The target is a bacterial PIN domain-containing protein. The site of interest spans several strands and the helices and loops beside them, and the binder is a 65-residue miniprotein with two helices.

Target sequence: MSEIIFADTSFLIAFYNKKDDKHPTARLLVQNLIHQQTSVAFIITDYIFDETLTTVMRQGGKNLAVDIARKIYESPSIKIFPIDSEIFNLSYDMFINYRDQMWSFTDCTSFCFLRRYKDALKVAAFDRHFIAAGFHVIPEIQS

Starting binder: MSERKRRLLARLRAGDDEFLRRVDELIARAARRGGASGERTMASLRSLRRPFTPVSPERNRRIAA

In silico complex, binder last:
Amino acid sequence: MSEIIFADTSFLIAFYNKKDDKHPTARLLVQNLIHQQTSVAFIITDYIFDETLTTVMRQGGKNLAVDIARKIYESPSIKIFPIDSEIFNLSYDMFINYRDQMWSFTDCTSFCFLRRYKDALKVAAFDRHFIAAGFHVIPEIQS
Amino acid sequence: MSERKRRLLARLRAGDDEFLRRVDELIARAARRGGASGERTMASLRSLRRPFTPVSPERNRRIAA
């Protein structure tokens, strides 16, 4: 069985940064998929790639960010999709109109990118924003 | 081009080929399900089969240097 999973920034940081509180949970999710004989590919956007590296650099320095950048960029299991001008403009409209949501611009690009795949793809995230936006999030959050 | 870079590009190409096979498997699964839900799922998944565009050249240049 094959799965394609969108990974947000929180999941990528957790998966690759051993110091992240969610590191064991992120690693276990992938291990369980492999144990279930599920072949998995991840997709991210270039905005997610940028946000992940910027955040890791701020938290743990440039060397850690470079190490993680190489792991993501060089992974044959991760496909990076660019945000085009159509999605960018939709994201701008979403960002300015949803004043009551603490969605970052990157969140908005992710939501707009994912909108047409909502029934087809799961989202690996620890951020509750993706649940609030109506996506199928894994691992299932129990709090 | 260095040997390390050649091996990396080969792995990434194999990964792209495998990604397309996974997309095709998901499309076939949606087709077997049928109905309006199956049609929407197939339509959505076809957009992932588009020719792969690498990460933005600006970002790739910053990383690859």

The binder's first helix runs past target residues E74, K79, I4 and S2, while its second meets target F81, Y117 and D119. The structures and binding effects described here, however plausible, are computed rather than measured. Each step edits the reference, the best binder so far, beginning with the starting design.

Step 1 changes F to N at position 19 and T to I at position 41. F19 rests against target I4, I43, K79 and F81, while T41 grazes target D119 and A120. The predicted interaction suffers. No reliable pose emerges, plausibly because a small amide cannot replace a ring on this hydrophobic patch, though either edit could be responsible.

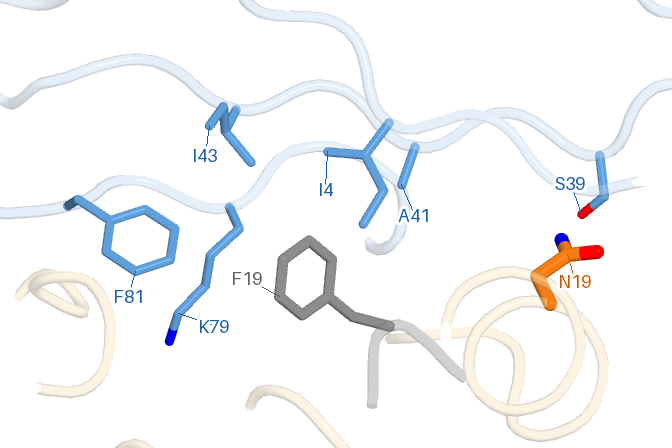
F to N at position 19, overlaid on the reference pose near target I4, I43, K79 and F81, with the old side chain gray, the new one orange and target residues blue. Only one of the repeated predictions is pictured each time, with dashes for its possible hydrogen bonds; some don't hold up in repeat predictions, and the text doesn't count them.

Step 2 changes V to E at position 23 and E to V at position 25. V23 touches target I4, and E25 hydrogen-bonds to target S2. With these edits, binding is expected to weaken. The variant's placement is uncertain, but charge beside a hydrophobic residue and a lost hydrogen bond could each cost something.

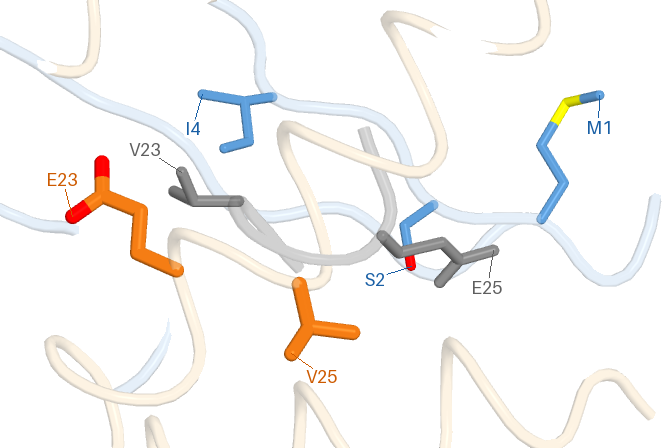
V to E at position 23 and E to V at position 25, overlaid on the reference pose near target M1, S2 and I4.

Step 3 changes L to H at position 26, another neighbor of target I4. This makes predicted binding weaker. There is no dependable pose, although polar histidine probably suits that hydrophobic neighbor less well than leucine.

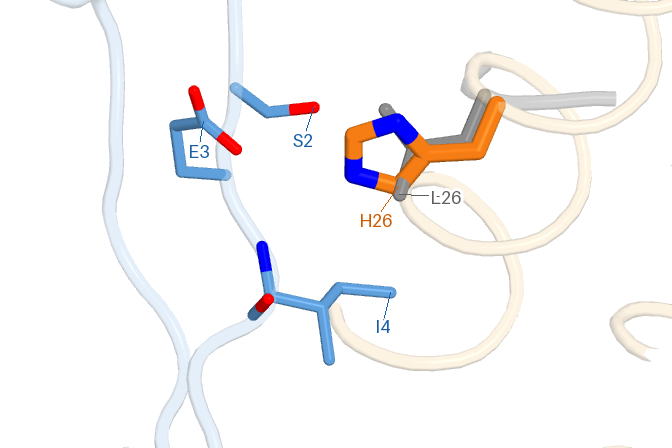
L to H at position 26, beside target S2, E3 and I4.

Step 4 changes R to Q at position 22, where arginine lies against target S2, I4, V40 and A41 and hydrogen-bonds to target S39. In the prediction, the edit helps binding greatly, and the variant becomes the reference. Glutamine still touches target S2 and I4 and bonds to both the side chain and backbone of target S39. Binder E18 also gains a bond to S39, and binder E25 and L26 meet target M1 and S2, respectively. The shorter amide may let the helix settle more snugly.

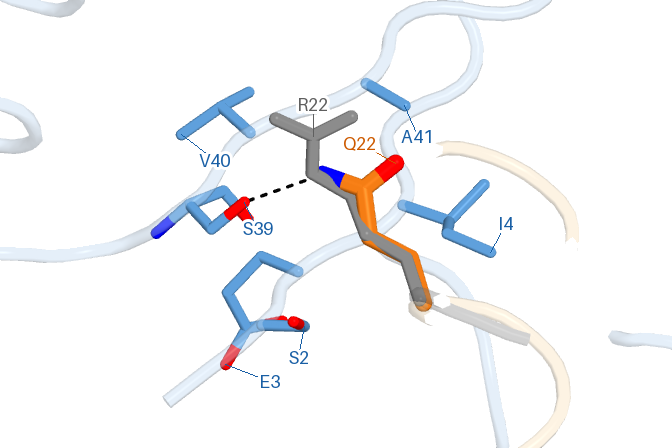
R to Q at position 22, beside target S2, I4 and S39.

Step 5 changes T to I at position 53, which has no steady target contact. Against the reference, predicted binding is about a tie, so the edit is not kept. Isoleucine touches target I80 and P82, and its backbone bonds to that of I80, but binder R29 loses its salt bridge to target E3. Gain and loss may cancel.

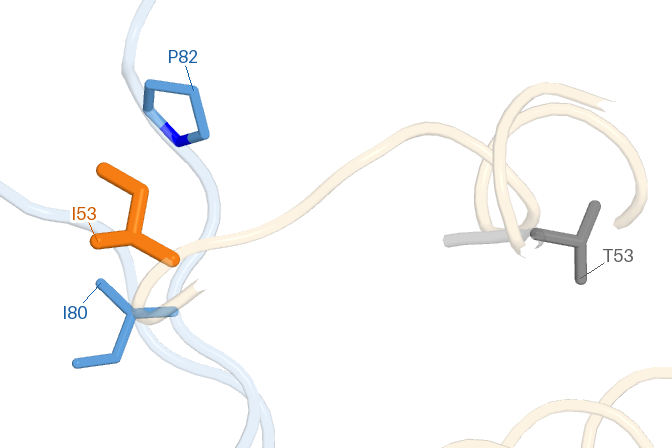
T to I at position 53 near target I80 and P82, with the reference overlaid on the variant's pose.

Step 6 changes L to F at position 12 and D to L at position 16. L12 leans on target E74, and D16 forms a salt bridge with target K79. The modelled interaction suffers badly, leaving no trustworthy pose. Crowding by the ring, loss of the charge pair, or both could explain it.

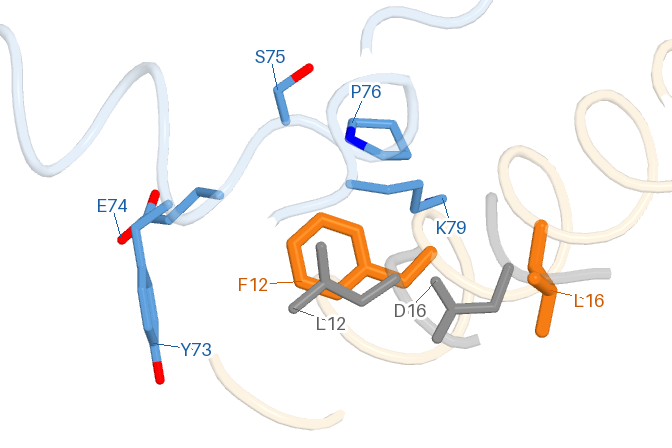
L to F at position 12 and D to L at position 16, overlaid on the reference pose near target E74 and K79.

Step 7 changes L to V at position 48 and A to D at position 64. L48 sits against target F81 and Y117, while A64 has no steady partner. Binding is expected to weaken sharply. The pose is unresolved; valine may be too short to reach those rings, but its effect is not isolated.

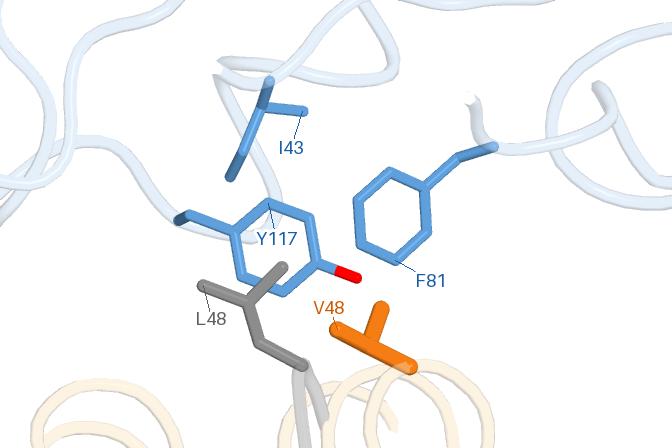
L to V at position 48, beside target I43, F81 and Y117.

Step 8 changes R to W at position 29, where arginine bonds to the backbone of target S2 and pairs with target E3. This makes computed binding much weaker. No clear pose results, perhaps because a bulky, neutral ring cannot reproduce those polar links.

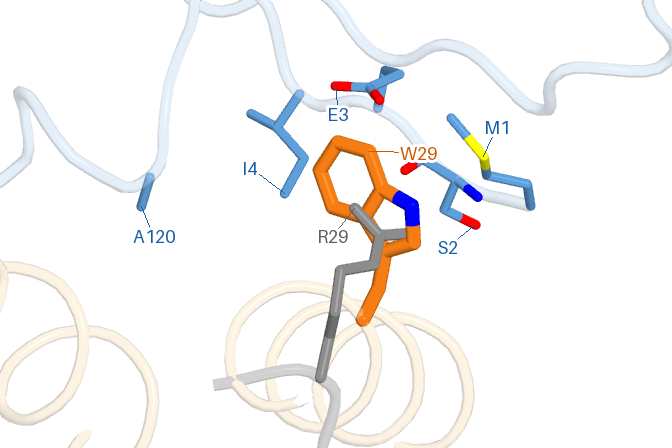
R to W at position 29, overlaid on the reference pose near target M1, S2 and E3.

Step 9 changes G to L at position 15, whose backbone hydrogen-bonds to target K79. In the prediction, this hurts binding severely. The variant cannot be placed reliably, but this close approach may leave little room for a side chain.

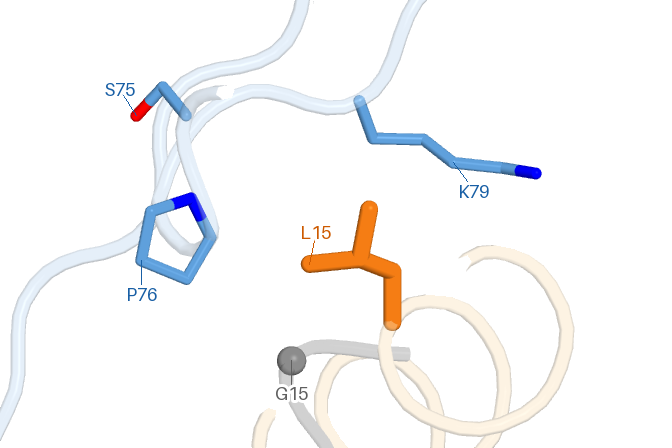
G to L at position 15, beside target S75, P76 and K79.

Step 10 changes L to Y at position 26 and R to V at position 59. L26 touches target S2 and I4, and R59 lies near the like charge of target K79. Predicted binding strongly favors the reference. The pose is uncertain and the edits are confounded, but together with step 3 this suggests that polar rings fit position 26 poorly.

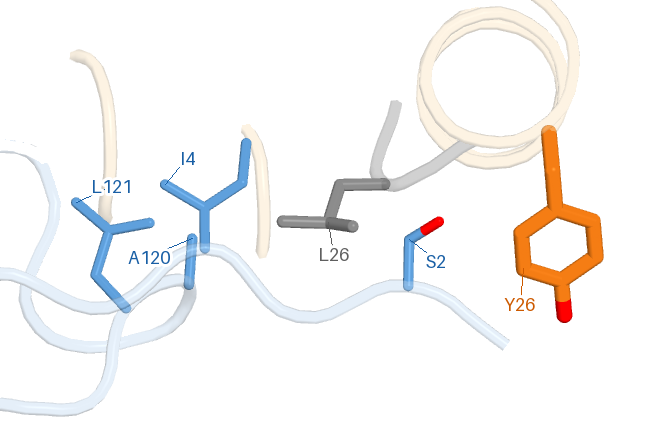
L to Y at position 26, overlaid on the reference pose near target S2, I4, A120 and L121.

Step 11 changes R to Y at position 59, near target K79, and R to Q at position 61, which brushes target Y73. The predicted interaction is essentially unaffected, and the reference stands. Neither new residue holds a target contact, suggesting that these arginines contribute little.

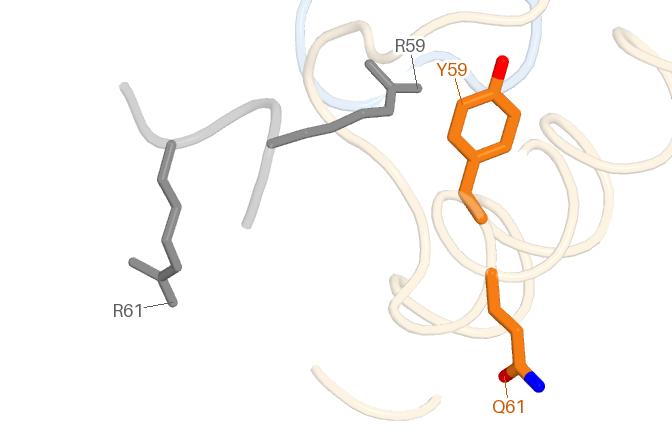
R to Y at position 59 and R to Q at position 61, with the reference overlaid on the variant's pose and no target residue near enough to draw.

Step 12 changes L to I at position 48 and P to F at position 51. Both old residues touch target F81, and L48 also touches target Y117. Binding is expected to stay about the same, so neither edit is kept. I48 meets target Y117 and L121, and F51 covers target F81 and P82. Contacts lost by binder F19, Q22 and S47 may offset the new packing.

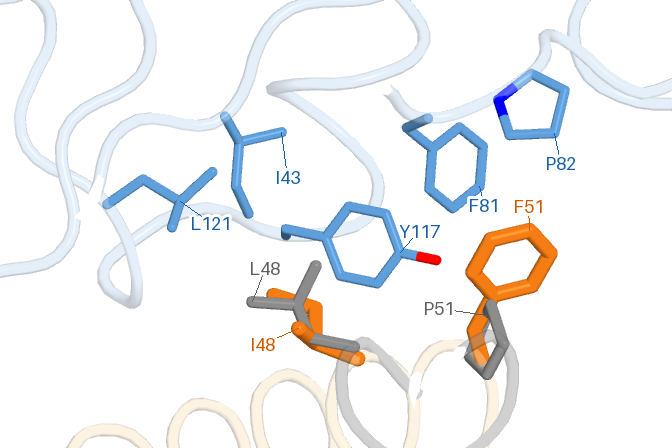
L to I at position 48 and P to F at position 51, beside target F81, P82, Y117 and L121.

Step 13 changes G to T at position 15 and Q to A at position 22, whose old residues hydrogen-bond to target K79 and S39, respectively. The pair makes predicted binding far weaker, with no credible pose. Threonine may crowd position 15, and alanine lacks glutamine's bonding amide, so either could contribute.

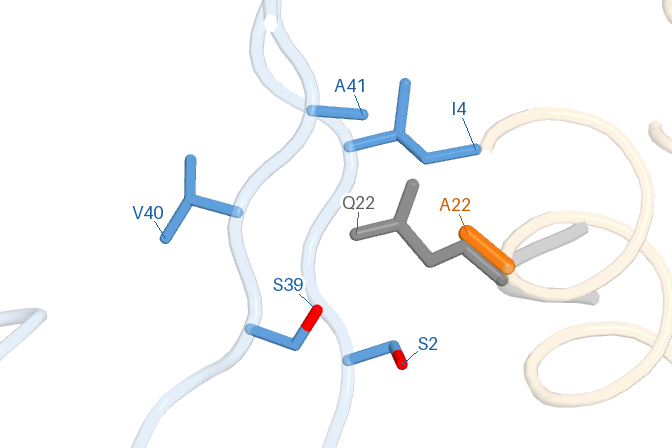
Q to A at position 22, beside target S2, I4 and S39.

Step 14 changes P to N at position 51, which rests on target F81, and S to A at position 56, which has no steady contact. As modelled, the pair helps binding greatly, and both edits enter the reference. N51 hydrogen-bonds to target Y117, while A56 remains free. Binder R40, S44 and L48 gain contacts with target D119, the K118 backbone and I43, respectively, though binder Q22, L26 and R29 give some up. A better-seated second helix is a plausible reason, but neither edit is tested alone.

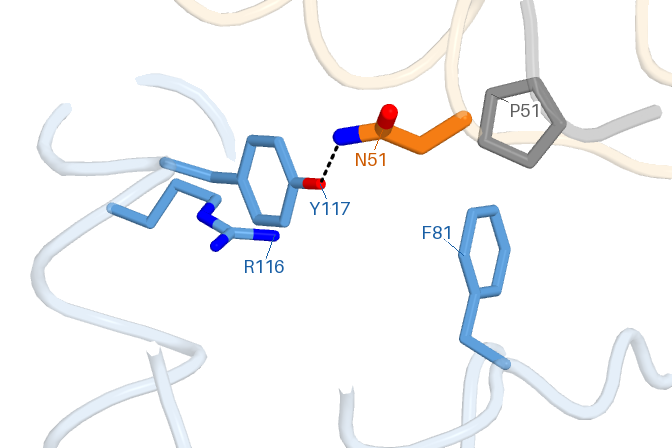
P to N at position 51, beside target F81, R116 and Y117.

Step 15 changes V to P at position 23, next to target I4, and R to D at position 40, which pairs with target D119. The reference has a large advantage in predicted binding. The variant's pose is unclear; proline could distort the first helix, and aspartate could repel target D119.

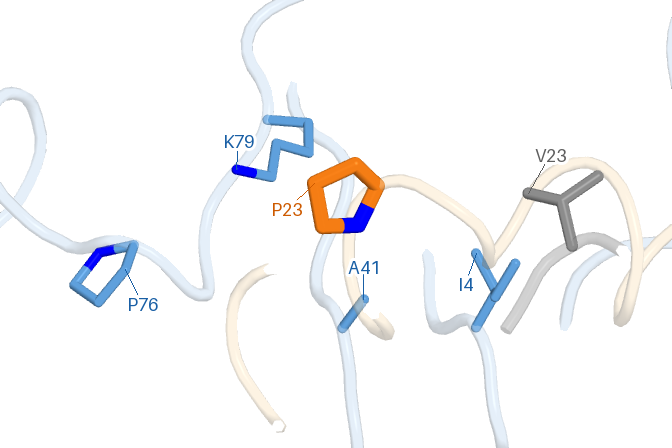
V to P at position 23, overlaid on the reference pose near target I4, A41 and K79.

Step 16 changes N to D at position 51, bonded to target Y117, and P to A at position 57, which has no steady partner. The predicted interaction benefits, and this variant becomes the reference. D51 keeps the bond, and A57 stays free. Binder Q22 regains target I4 and binder R29 engages target M1 and E3, while binder F19 and S44 lose their links to target F81 and K118. Aspartate may suit the nearby positive charge of target R116, or removing proline may steady the helix.

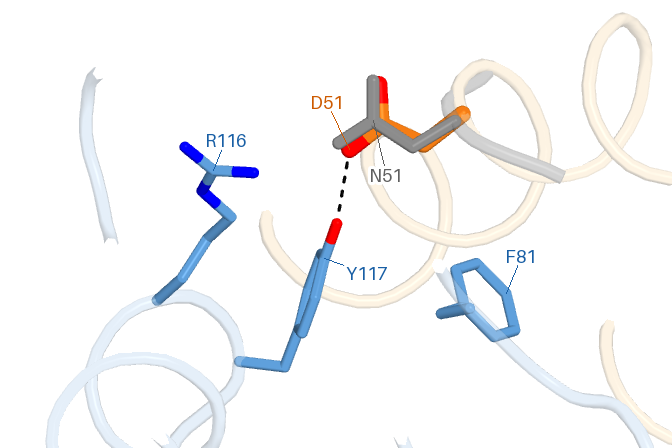
N to D at position 51, beside target F81, R116 and Y117.

Step 17 changes A to E at position 36 and T to I at position 53, neither in steady contact with the target. Binding is expected to remain much the same, and the reference stays. Binder S44 and S47 gain contacts, but neither new side chain engages the target, which may explain the tie.

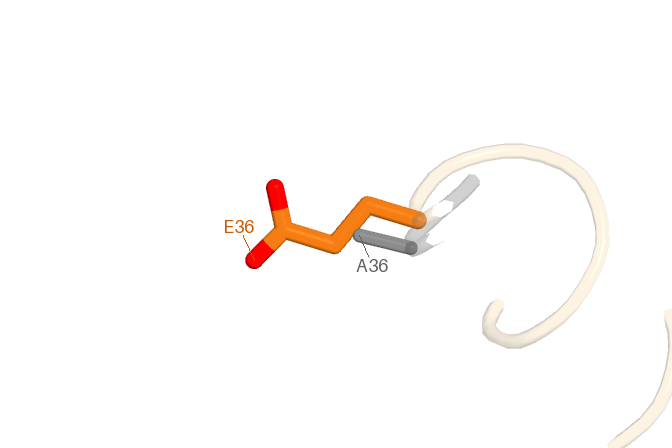
A to E at position 36, with no target residue near enough to draw.

Step 18 changes R to Y at position 11, which touches target P76, and F to V at position 19, which spans target I4, A41, I43 and K79. This makes predicted binding weaker. Y11 still touches target P76, but V19 reaches only target K79, and among other shifts binder G15 loses its backbone bond. As in step 1, losing the large ring is a likely cause, though it is again not isolated.

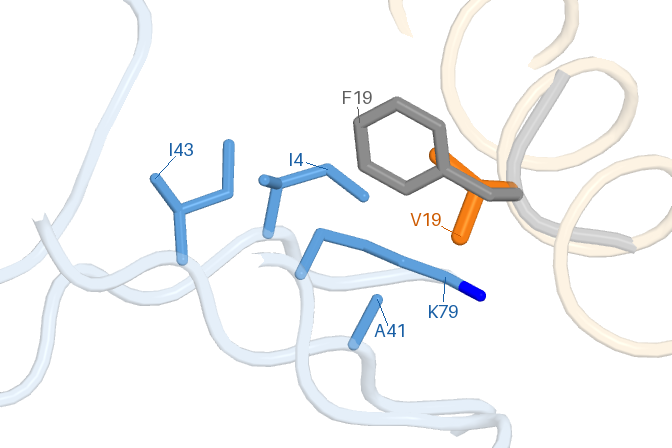
F to V at position 19, beside target I4, A41, I43 and K79.

The best design overall comes from step 16 and is predicted to bind far better than the start, with a confidently modelled interface. It carries R to Q at position 22, P to D at position 51, S to A at position 56 and P to A at position 57.

Final binder: MSERKRRLLARLRAGDDEFLRQVDELIARAARRGGASGERTMASLRSLRRDFTPVAAERNRRIAA

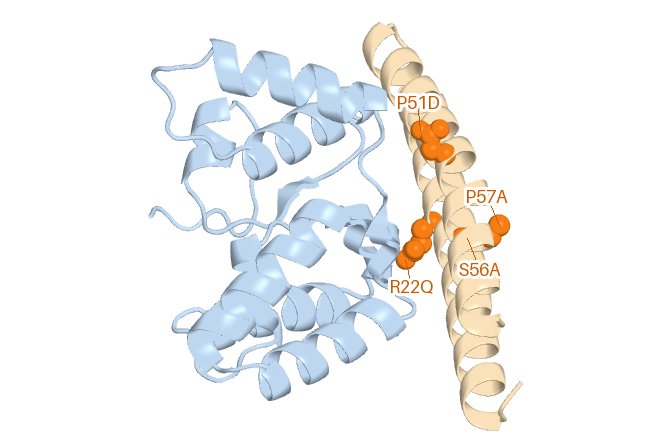
The final complex, with the target pale blue, the binder pale orange and side chains that differ from the start as orange spheres.

The predictions favor a hydrophobic center: a large ring at binder position 19 over target I4 and I43, aliphatic residues at binder positions 23 and 26 beside target I4, and a leucine-sized side chain at binder position 48 against target F81 and Y117. Around it they favor matched polar partners, most clearly binder Q22 for target S39 and binder R29 for target S2 and E3. Paired edits also point to binder D51 for target Y117 and, more tentatively, binder D16, E25 and R40 for target K79, S2 and D119.

They favor keeping glycine at binder position 15, and avoiding small residues at 19, charge or proline at 23, polar rings at 26 and tryptophan at 29. The edits tried at peripheral binder positions 36, 53, 59 and 61 offer no predicted gain.